# Fitting a minibinder to aspartate 1-decarboxylase

The surface this binder covers on bacterial aspartate 1-decarboxylase is a patchwork of loops, strands and a short stretch of helix. It offers hydrophobic side chains, exposed backbone and a few charges, and the 92-residue minibinder meets it with its first and third helices.

Target sequence: MTFEMLYSKIHRATITDANLNYIGSITIDEDLAKLAKLREGMKVEIVDVNNGERFSTYVILGKKRGEICVNGAAARKVAIGDVVIILAYASMNEDEINAHKPSIVLVDEKNEILEKG

Starting binder sequence: SAEEKEEEFMEEKDEILFEAYMDAKRNGTEGLLELAQAAIDRIAPAFRRLFGAPWKVKLSEFAGVDPNDPRAVMNAIAKRTVQFYEEWRAAQ

Predicted complex (target, then binder):
Amino acid sequence: MTFEMLYSKIHRATITDANLNYIGSITIDEDLAKLAKLREGMKVEIVDVNNGERFSTYVILGKKRGEICVNGAAARKVAIGDVVIILAYASMNEDEINAHKPSIVLVDEKNEILEKG
Amino acid sequence: SAEEKEEEFMEEKDEILFEAYMDAKRNGTEGLLELAQAAIDRIAPAFRRLFGAPWKVKLSEFAGVDPNDPRAVMNAIAKRTVQFYEEWRAAQ
């Protein structure tokens, strides 16, 4: 038996760009993504604190420091400067759950690391 | 509604293109243009189904894009797809 469990979270990140004309994804600074254990292609849920929108998309690793860019159709749901929570979930069996500790990353308004818990 | 159909189309083309992008990343870029053609072949019937209109974007339009760069190829298709939709909608 498996349950869907919180795997990692980037808490209160700031959207730096939104672009309708690219493939549907969220581009995340690769160093920040690594700290949050996010891999390219992982599905994440985005919760926009400013407008209450919730949507899912896929991670692409980005080279620009602090970048968080929502691409594709989801770009219509956010604005540059919005604060978001980026959540990844994983299916885990009982043994994996018992050993699991979610990766929680807090960032400042420039998407620099404040705390990793 | 027209907004709901637009949203459905944009989400569907994003899903199709991201699957192709990841396939190319996972399996190498040798078949990238074949993946791009397959993606276009899946987007076309989605457009026809939602809007009842002919699809006109062809793989040949992307000949200038680096065939070894999956992100560049899929982004170009996404951009052209949005452009085609906007032109079609403006003509209605």

The binder's helix 3 follows the target loop from L20 to G24. Helix 1 reaches from the target's helical residues A73, R76 and K77, past strand residues Y58 and I60, to E40 and G41.

Every structure and every effect described here comes from computation, and none has been measured. Each variant is built on the best design so far, called the baseline, and its replacements are carried forward only if it ranks higher. Replacements are always in the binder.

## 1. A to L at position 78

A78, on helix 3, rests against the target's Y22 and I23. With leucine in place, predicted binding is weaker than for the baseline. The complex cannot be modelled with confidence, so the new contacts are unknown, but there is probably too little room beside the loop for a larger side chain.

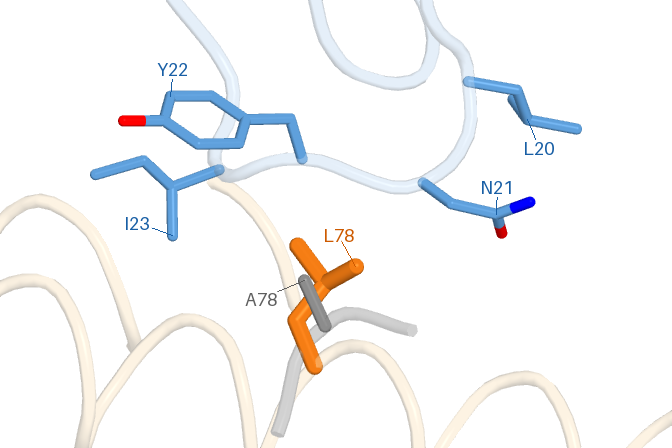
A to L at position 78 beside target Y22 and I23, with the old side chain gray, the new one orange and target residues blue. Throughout, dashed lines are the polar contacts of just the one model drawn; the description keeps to bonds found in a majority of the models.

## 2. V to Y at position 82

V82, a turn further along helix 3, leans on the target's L20. The tyrosine form is predicted to perform on a par with the baseline. Y82 hydrogen bonds to target R76 instead, and binder R71 gains a salt bridge with target E40. These polar contacts may simply offset the lost packing, and valine stays.

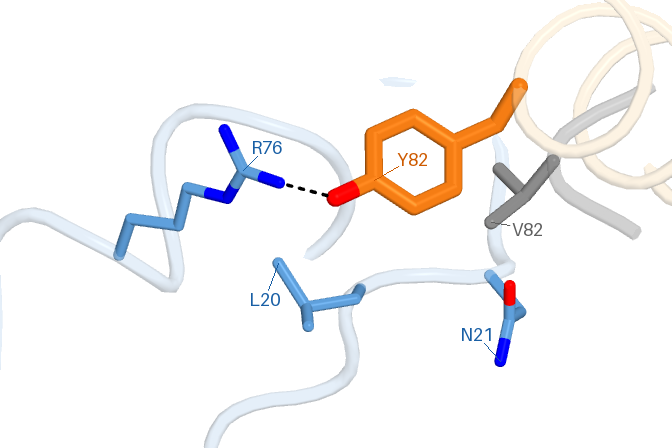
V to Y at position 82, with target L20, N21 and R76.

## 3. K to R at position 13 and E to M at position 15

On helix 1, K13 grazes the target's L20 and A73, while E15 just reaches its Y58. The variant's computed affinity comes out even with the baseline. R13 additionally brushes target Y22 and G72, and M15 makes no lasting contact. Both seem too peripheral in this design to shift the balance.

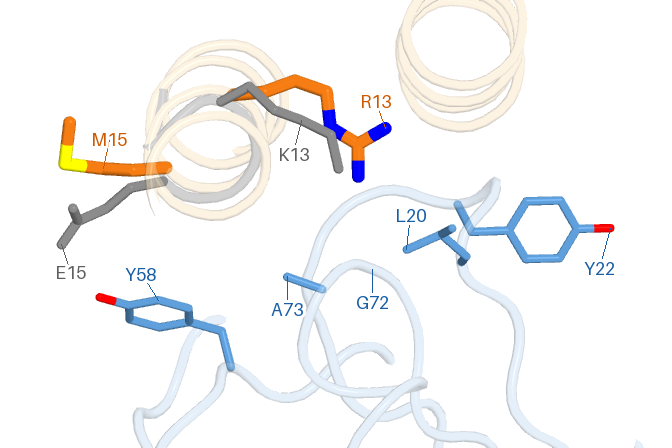
K to R at position 13 and E to M at position 15, with target L20, Y22, Y58, G72 and A73.

## 4. D to M at position 14

D14 sits against the target's G24 and hydrogen bonds to the backbone of G24 and A73. Methionine is predicted to leave the binder far less able to bind. No reliable arrangement of the complex emerges. A short carboxylate is well suited to accepting bonds from backbone NH groups, which a greasy side chain would probably leave without a partner.

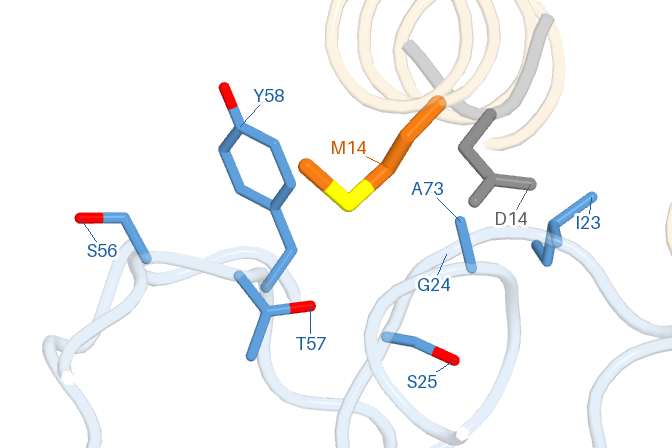
D to M at position 14, with target I23, G24, Y58 and A73.

## 5. F to R at position 18

F18 lies across the target's G41, Y58 and I60. One would expect the arginine variant to bind far more weakly than the baseline. Its placement on the target is uncertain. The likely problem is that a flexible, charged side chain replaces a flat ring on a largely hydrophobic patch, where burying charge is costly.

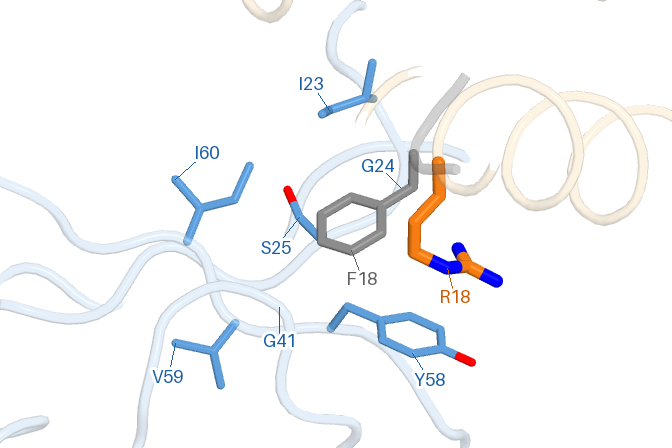
F to R at position 18, with target G41, Y58 and I60.

## 6. M to Q at position 22

M22 covers the target's G41. With glutamine there, modelled binding is weaker than for the baseline, and the prediction settles on no dependable structure. Glutamine is similar in length to methionine, so its polarity may be the drawback over the backbone that glycine leaves exposed.

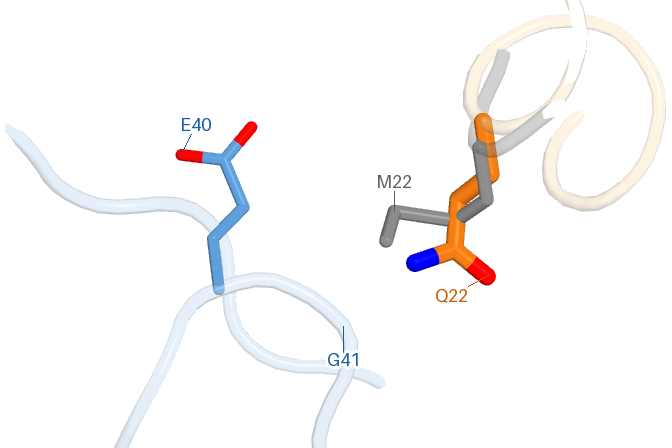
M to Q at position 22, with target E40 and G41.

## 7. A to I at position 78 and V to L at position 82

A78 contacts the target's Y22 and I23, and V82 contacts its L20. This form is predicted to perform far worse than the baseline, with no trustworthy contacts to inspect. The replacements cannot be separated, although crowding by a branched isoleucine would agree with the earlier leucine result at position 78.

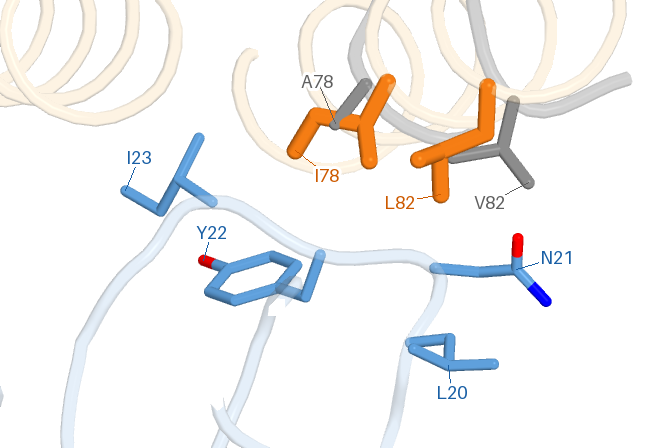
A to I at position 78 and V to L at position 82, with target L20 through I23.

## 8. M to F at position 74

M74, on helix 3, makes only glancing contact with the target's I23. Set against the baseline, the variant's predicted affinity is about the same. F74 touches I23 just as lightly, and binder D14 loses its hydrogen bond to target G24. The position appears to tolerate another hydrophobic residue without profiting from the ring.

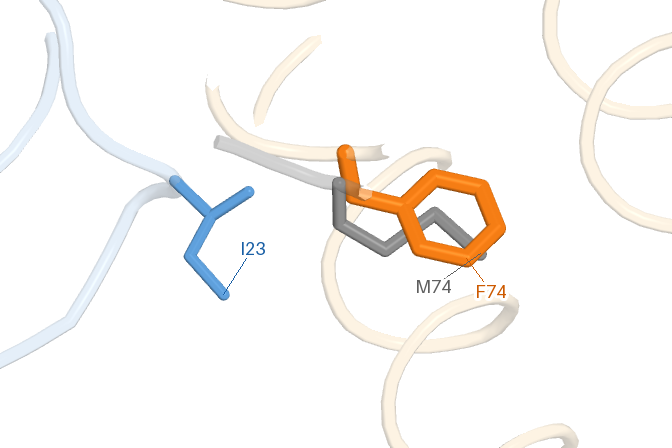
M to F at position 74, with target I23.

## 9. F to H at position 18

This replacement returns to F18, the ring over the target's G41, Y58 and I60. Histidine is expected to leave the binder less able to bind than the baseline, and the bound geometry is unresolved. The setback is smaller than with arginine, perhaps because histidine keeps a flat ring, albeit a smaller and more polar one.

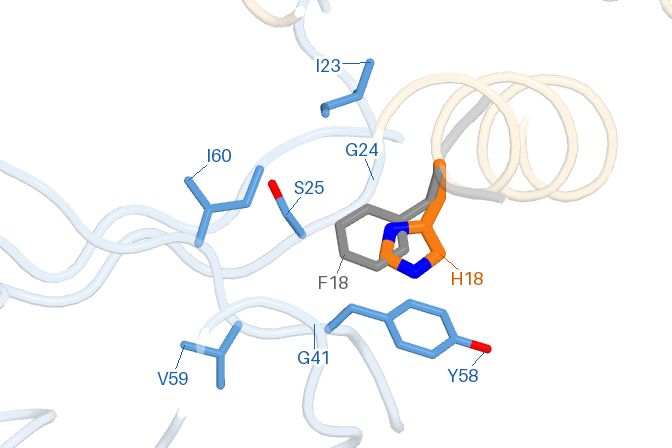
F to H at position 18, with target G41, Y58 and I60.

## 10. M to K at position 74

Here M74, which skims the target's I23, gives way to a charged residue. One would expect this variant to bind much more weakly than the baseline. No clear binding mode is predicted, and so light a contact does not explain so large a loss. Lysine may be unwelcome near the hydrophobic I23, or may disturb the binder's own packing.

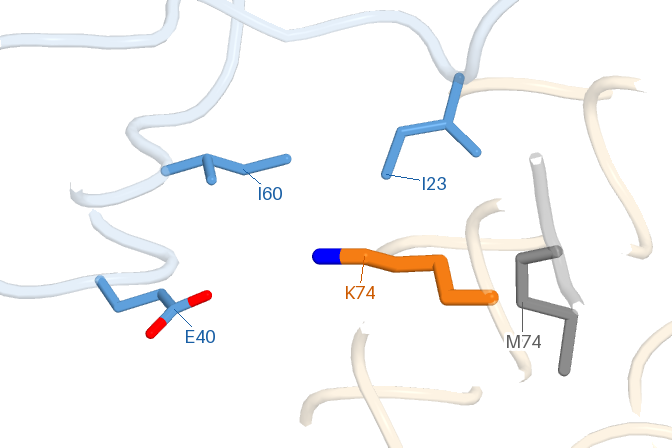
M to K at position 74, with target I23, E40 and I60.

## 11. E to M at position 7 and R to L at position 71

E7 forms a salt bridge with the target's K77, while R71 lightly touches its I60 and L61. With both replacements in place, predicted binding is stronger, and this variant becomes the baseline.

M7 gives up the salt bridge and only brushes target A73 and K77, whereas L71 settles against target I23. Extra hydrophobic cover for I23 is a plausible source of the gain, but neither replacement is tested alone.

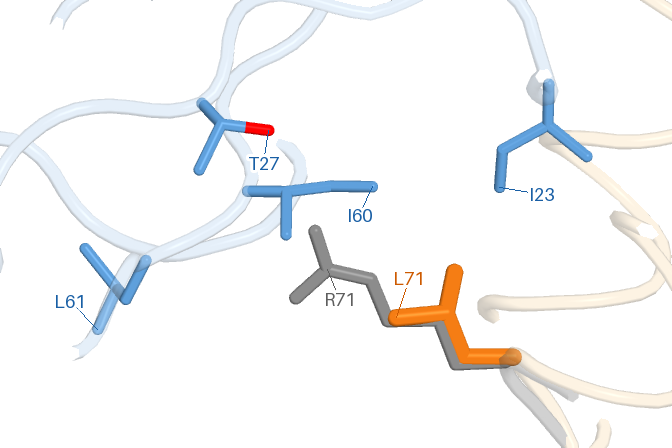
R to L at position 71, with target I23, I60 and L61.

## 12. V to Q at position 82

In the new baseline, V82 still rests on the target's L20. The glutamine form is computed to perform about equally well, so valine is retained. Q82 makes only faint contact with target N21 and R76. Together with the tyrosine result, this suggests that the contact between valine and L20 is dispensable.

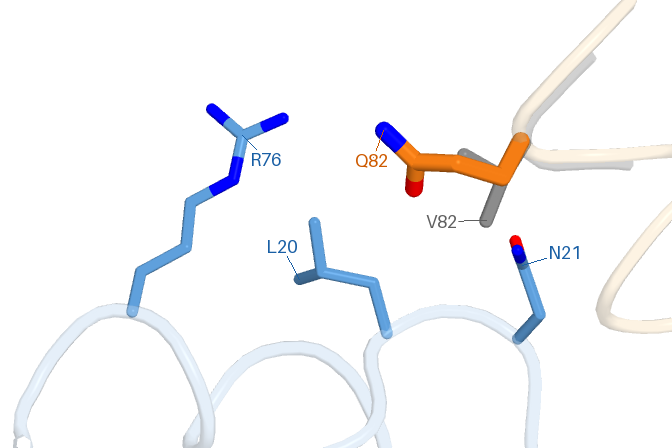
V to Q at position 82, with target L20, N21 and R76.

## 13. M to Y at position 74 and N to L at position 75

M74 grazes the target's I23, while N75 lies against Y22 and hydrogen bonds to the I23 backbone. The variant's predicted affinity comes out behind the baseline.

Y74 remains a light contact, and L75 keeps the packing but cannot make the hydrogen bond. Binder F18 and L71 also lose their hold on target I23, although M7 and D14 gain contact with target A73 and G72, respectively. A looser fit around I23 may be responsible, with each replacement's share unknown.

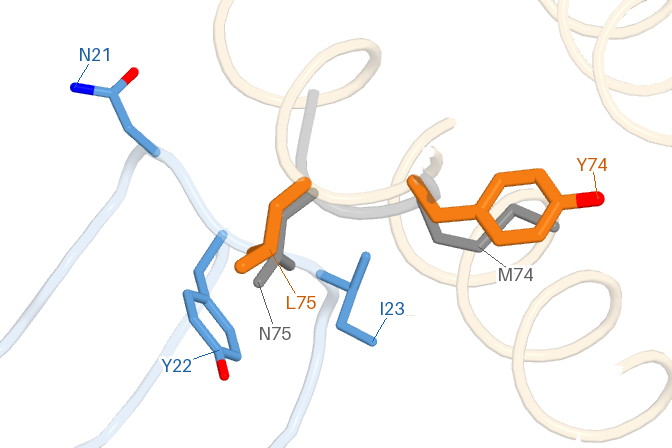
M to Y at position 74 and N to L at position 75, with target N21, Y22 and I23.

## 14. D to Y at position 14

D14 nestles against the target's G24, bonding to its backbone and that of A73. Tyrosine is predicted to leave the binder much less able to bind than the baseline, and gives no credible bound structure. As with methionine, a larger, uncharged residue probably cannot reproduce aspartate's close polar fit.

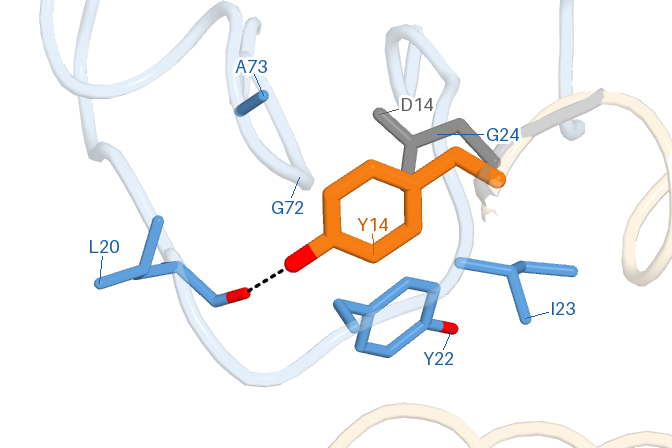
D to Y at position 14, with target G24, G72 and A73.

## 15. F to M at position 18 and L to V at position 71

In this baseline, F18 spans the target's I23, S25, G41, Y58 and I60, and L71 also meets I23. One would expect the variant to bind more weakly. M18 retains only Y58 and I60, and V71 has no consistent contact with the target. Both replacements uncover I23, so either or both could account for the decline.

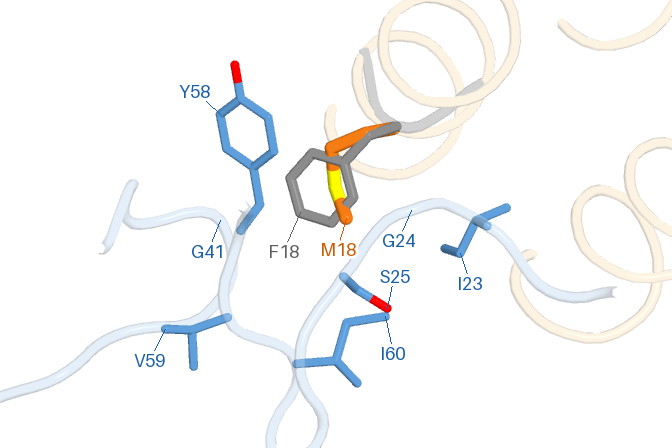
F to M at position 18, with target I23, S25, G41, Y58 and I60.

## 16. E to D at position 15 and L to R at position 17

E15 now lies against the target's Y58 and hydrogen bonds to it, while L17 just reaches I23. With these replacements, computed binding is far weaker than for the baseline, and the structure is too uncertain to read. Arginine may bring charge too near I23, or the shorter aspartate may fit poorly, but the pair leaves the cause open.

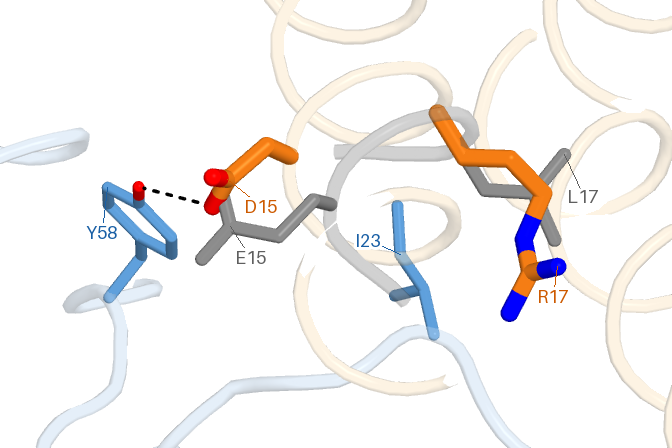
E to D at position 15 and L to R at position 17, with target I23 and Y58.

## 17. A to S at position 78

A78 sits snugly against the target's Y22 and I23. The serine form is predicted to perform far better than the baseline, and takes its place.

S78 keeps that packing and adds a hydrogen bond to the backbone of target N21. Unlike leucine or isoleucine, serine seems small enough to fit while offering the loop a polar partner. Elsewhere, binder M7, D14 and Y21 gain packing with target A73, G72 and E40, respectively. Binder E15 lets go of target Y58, and binder K25 loses its salt bridge to target E40, suggesting that neither contact is essential.

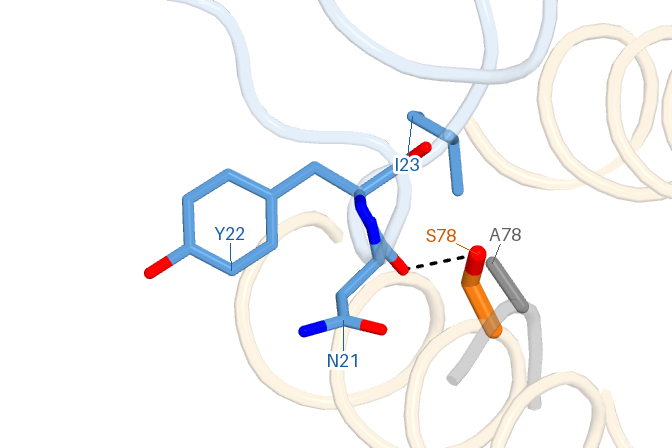
A to S at position 78, with target N21, Y22 and I23.

## 18. M to L at position 10

M10, on helix 1, presses against the target's A73. The leucine variant's modelled affinity comes out ahead of the baseline, and the replacement is kept. L10 meets the same residue, so the contacts do not explain the gain. Leucine's lower flexibility may help.

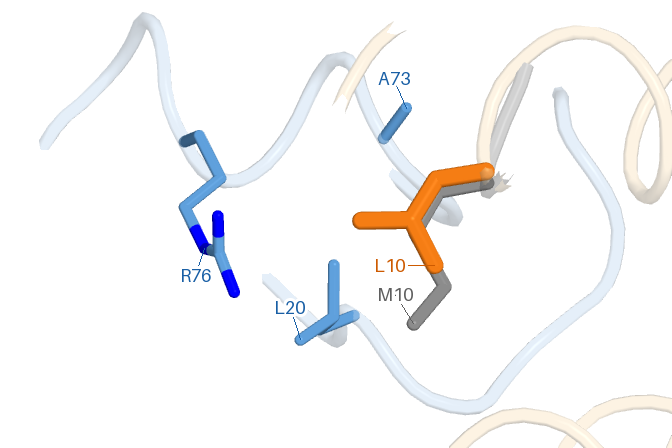
M to L at position 10, with target L20, A73 and R76.

## The best design

The top-ranked design carries E to M at position 7, M to L at position 10, R to L at position 71 and A to S at position 78. It is predicted to bind far better than the start, and its interface is modelled with confidence.

Final binder sequence: SAEEKEMEFLEEKDEILFEAYMDAKRNGTEGLLELAQAAIDRIAPAFRRLFGAPWKVKLSEFAGVDPNDPLAVMNAISKRTVQFYEEWRAAQ

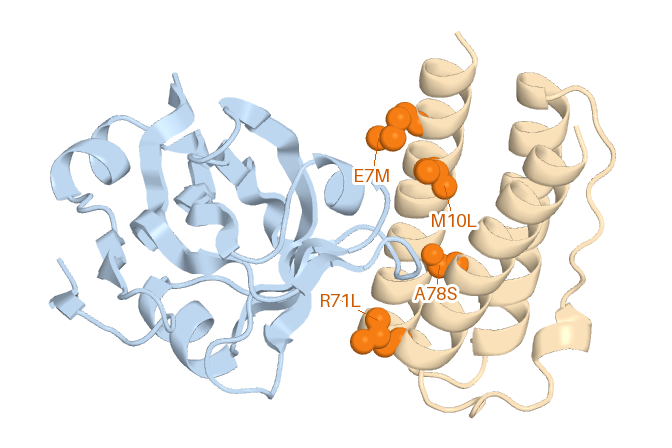
The whole final complex, with the target pale blue, the binder pale orange and side chains that differ from the start as orange spheres.

## What this target wants from a binder

The predictions favor short polar side chains where the target exposes its backbone. Binder D14 bonds to target G24 and A73, N75 to I23, and S78 to N21 and Y22 in the final design. The backbone of binder K79 also pairs with that of target N21.

Around these bonds, they favor hydrophobic cover. Phenylalanine is the best residue tried at binder position 18, where it spreads over target I23, Y58 and I60. Binder L17, Y21, L71 and M74 help enclose I23. Methionine is preferred to glutamine at position 22, over target G41, and leucine to methionine at position 10, against target A73. Position 82 is more forgiving, and the salt bridges from positions 7 and 25 appear expendable.

The predictions argue against bulk at binder position 78, large uncharged residues at 14, and positive charge at 18 or 74. Paired replacements also suggest caution about adding charge at 17 or removing the hydrogen bond at 75.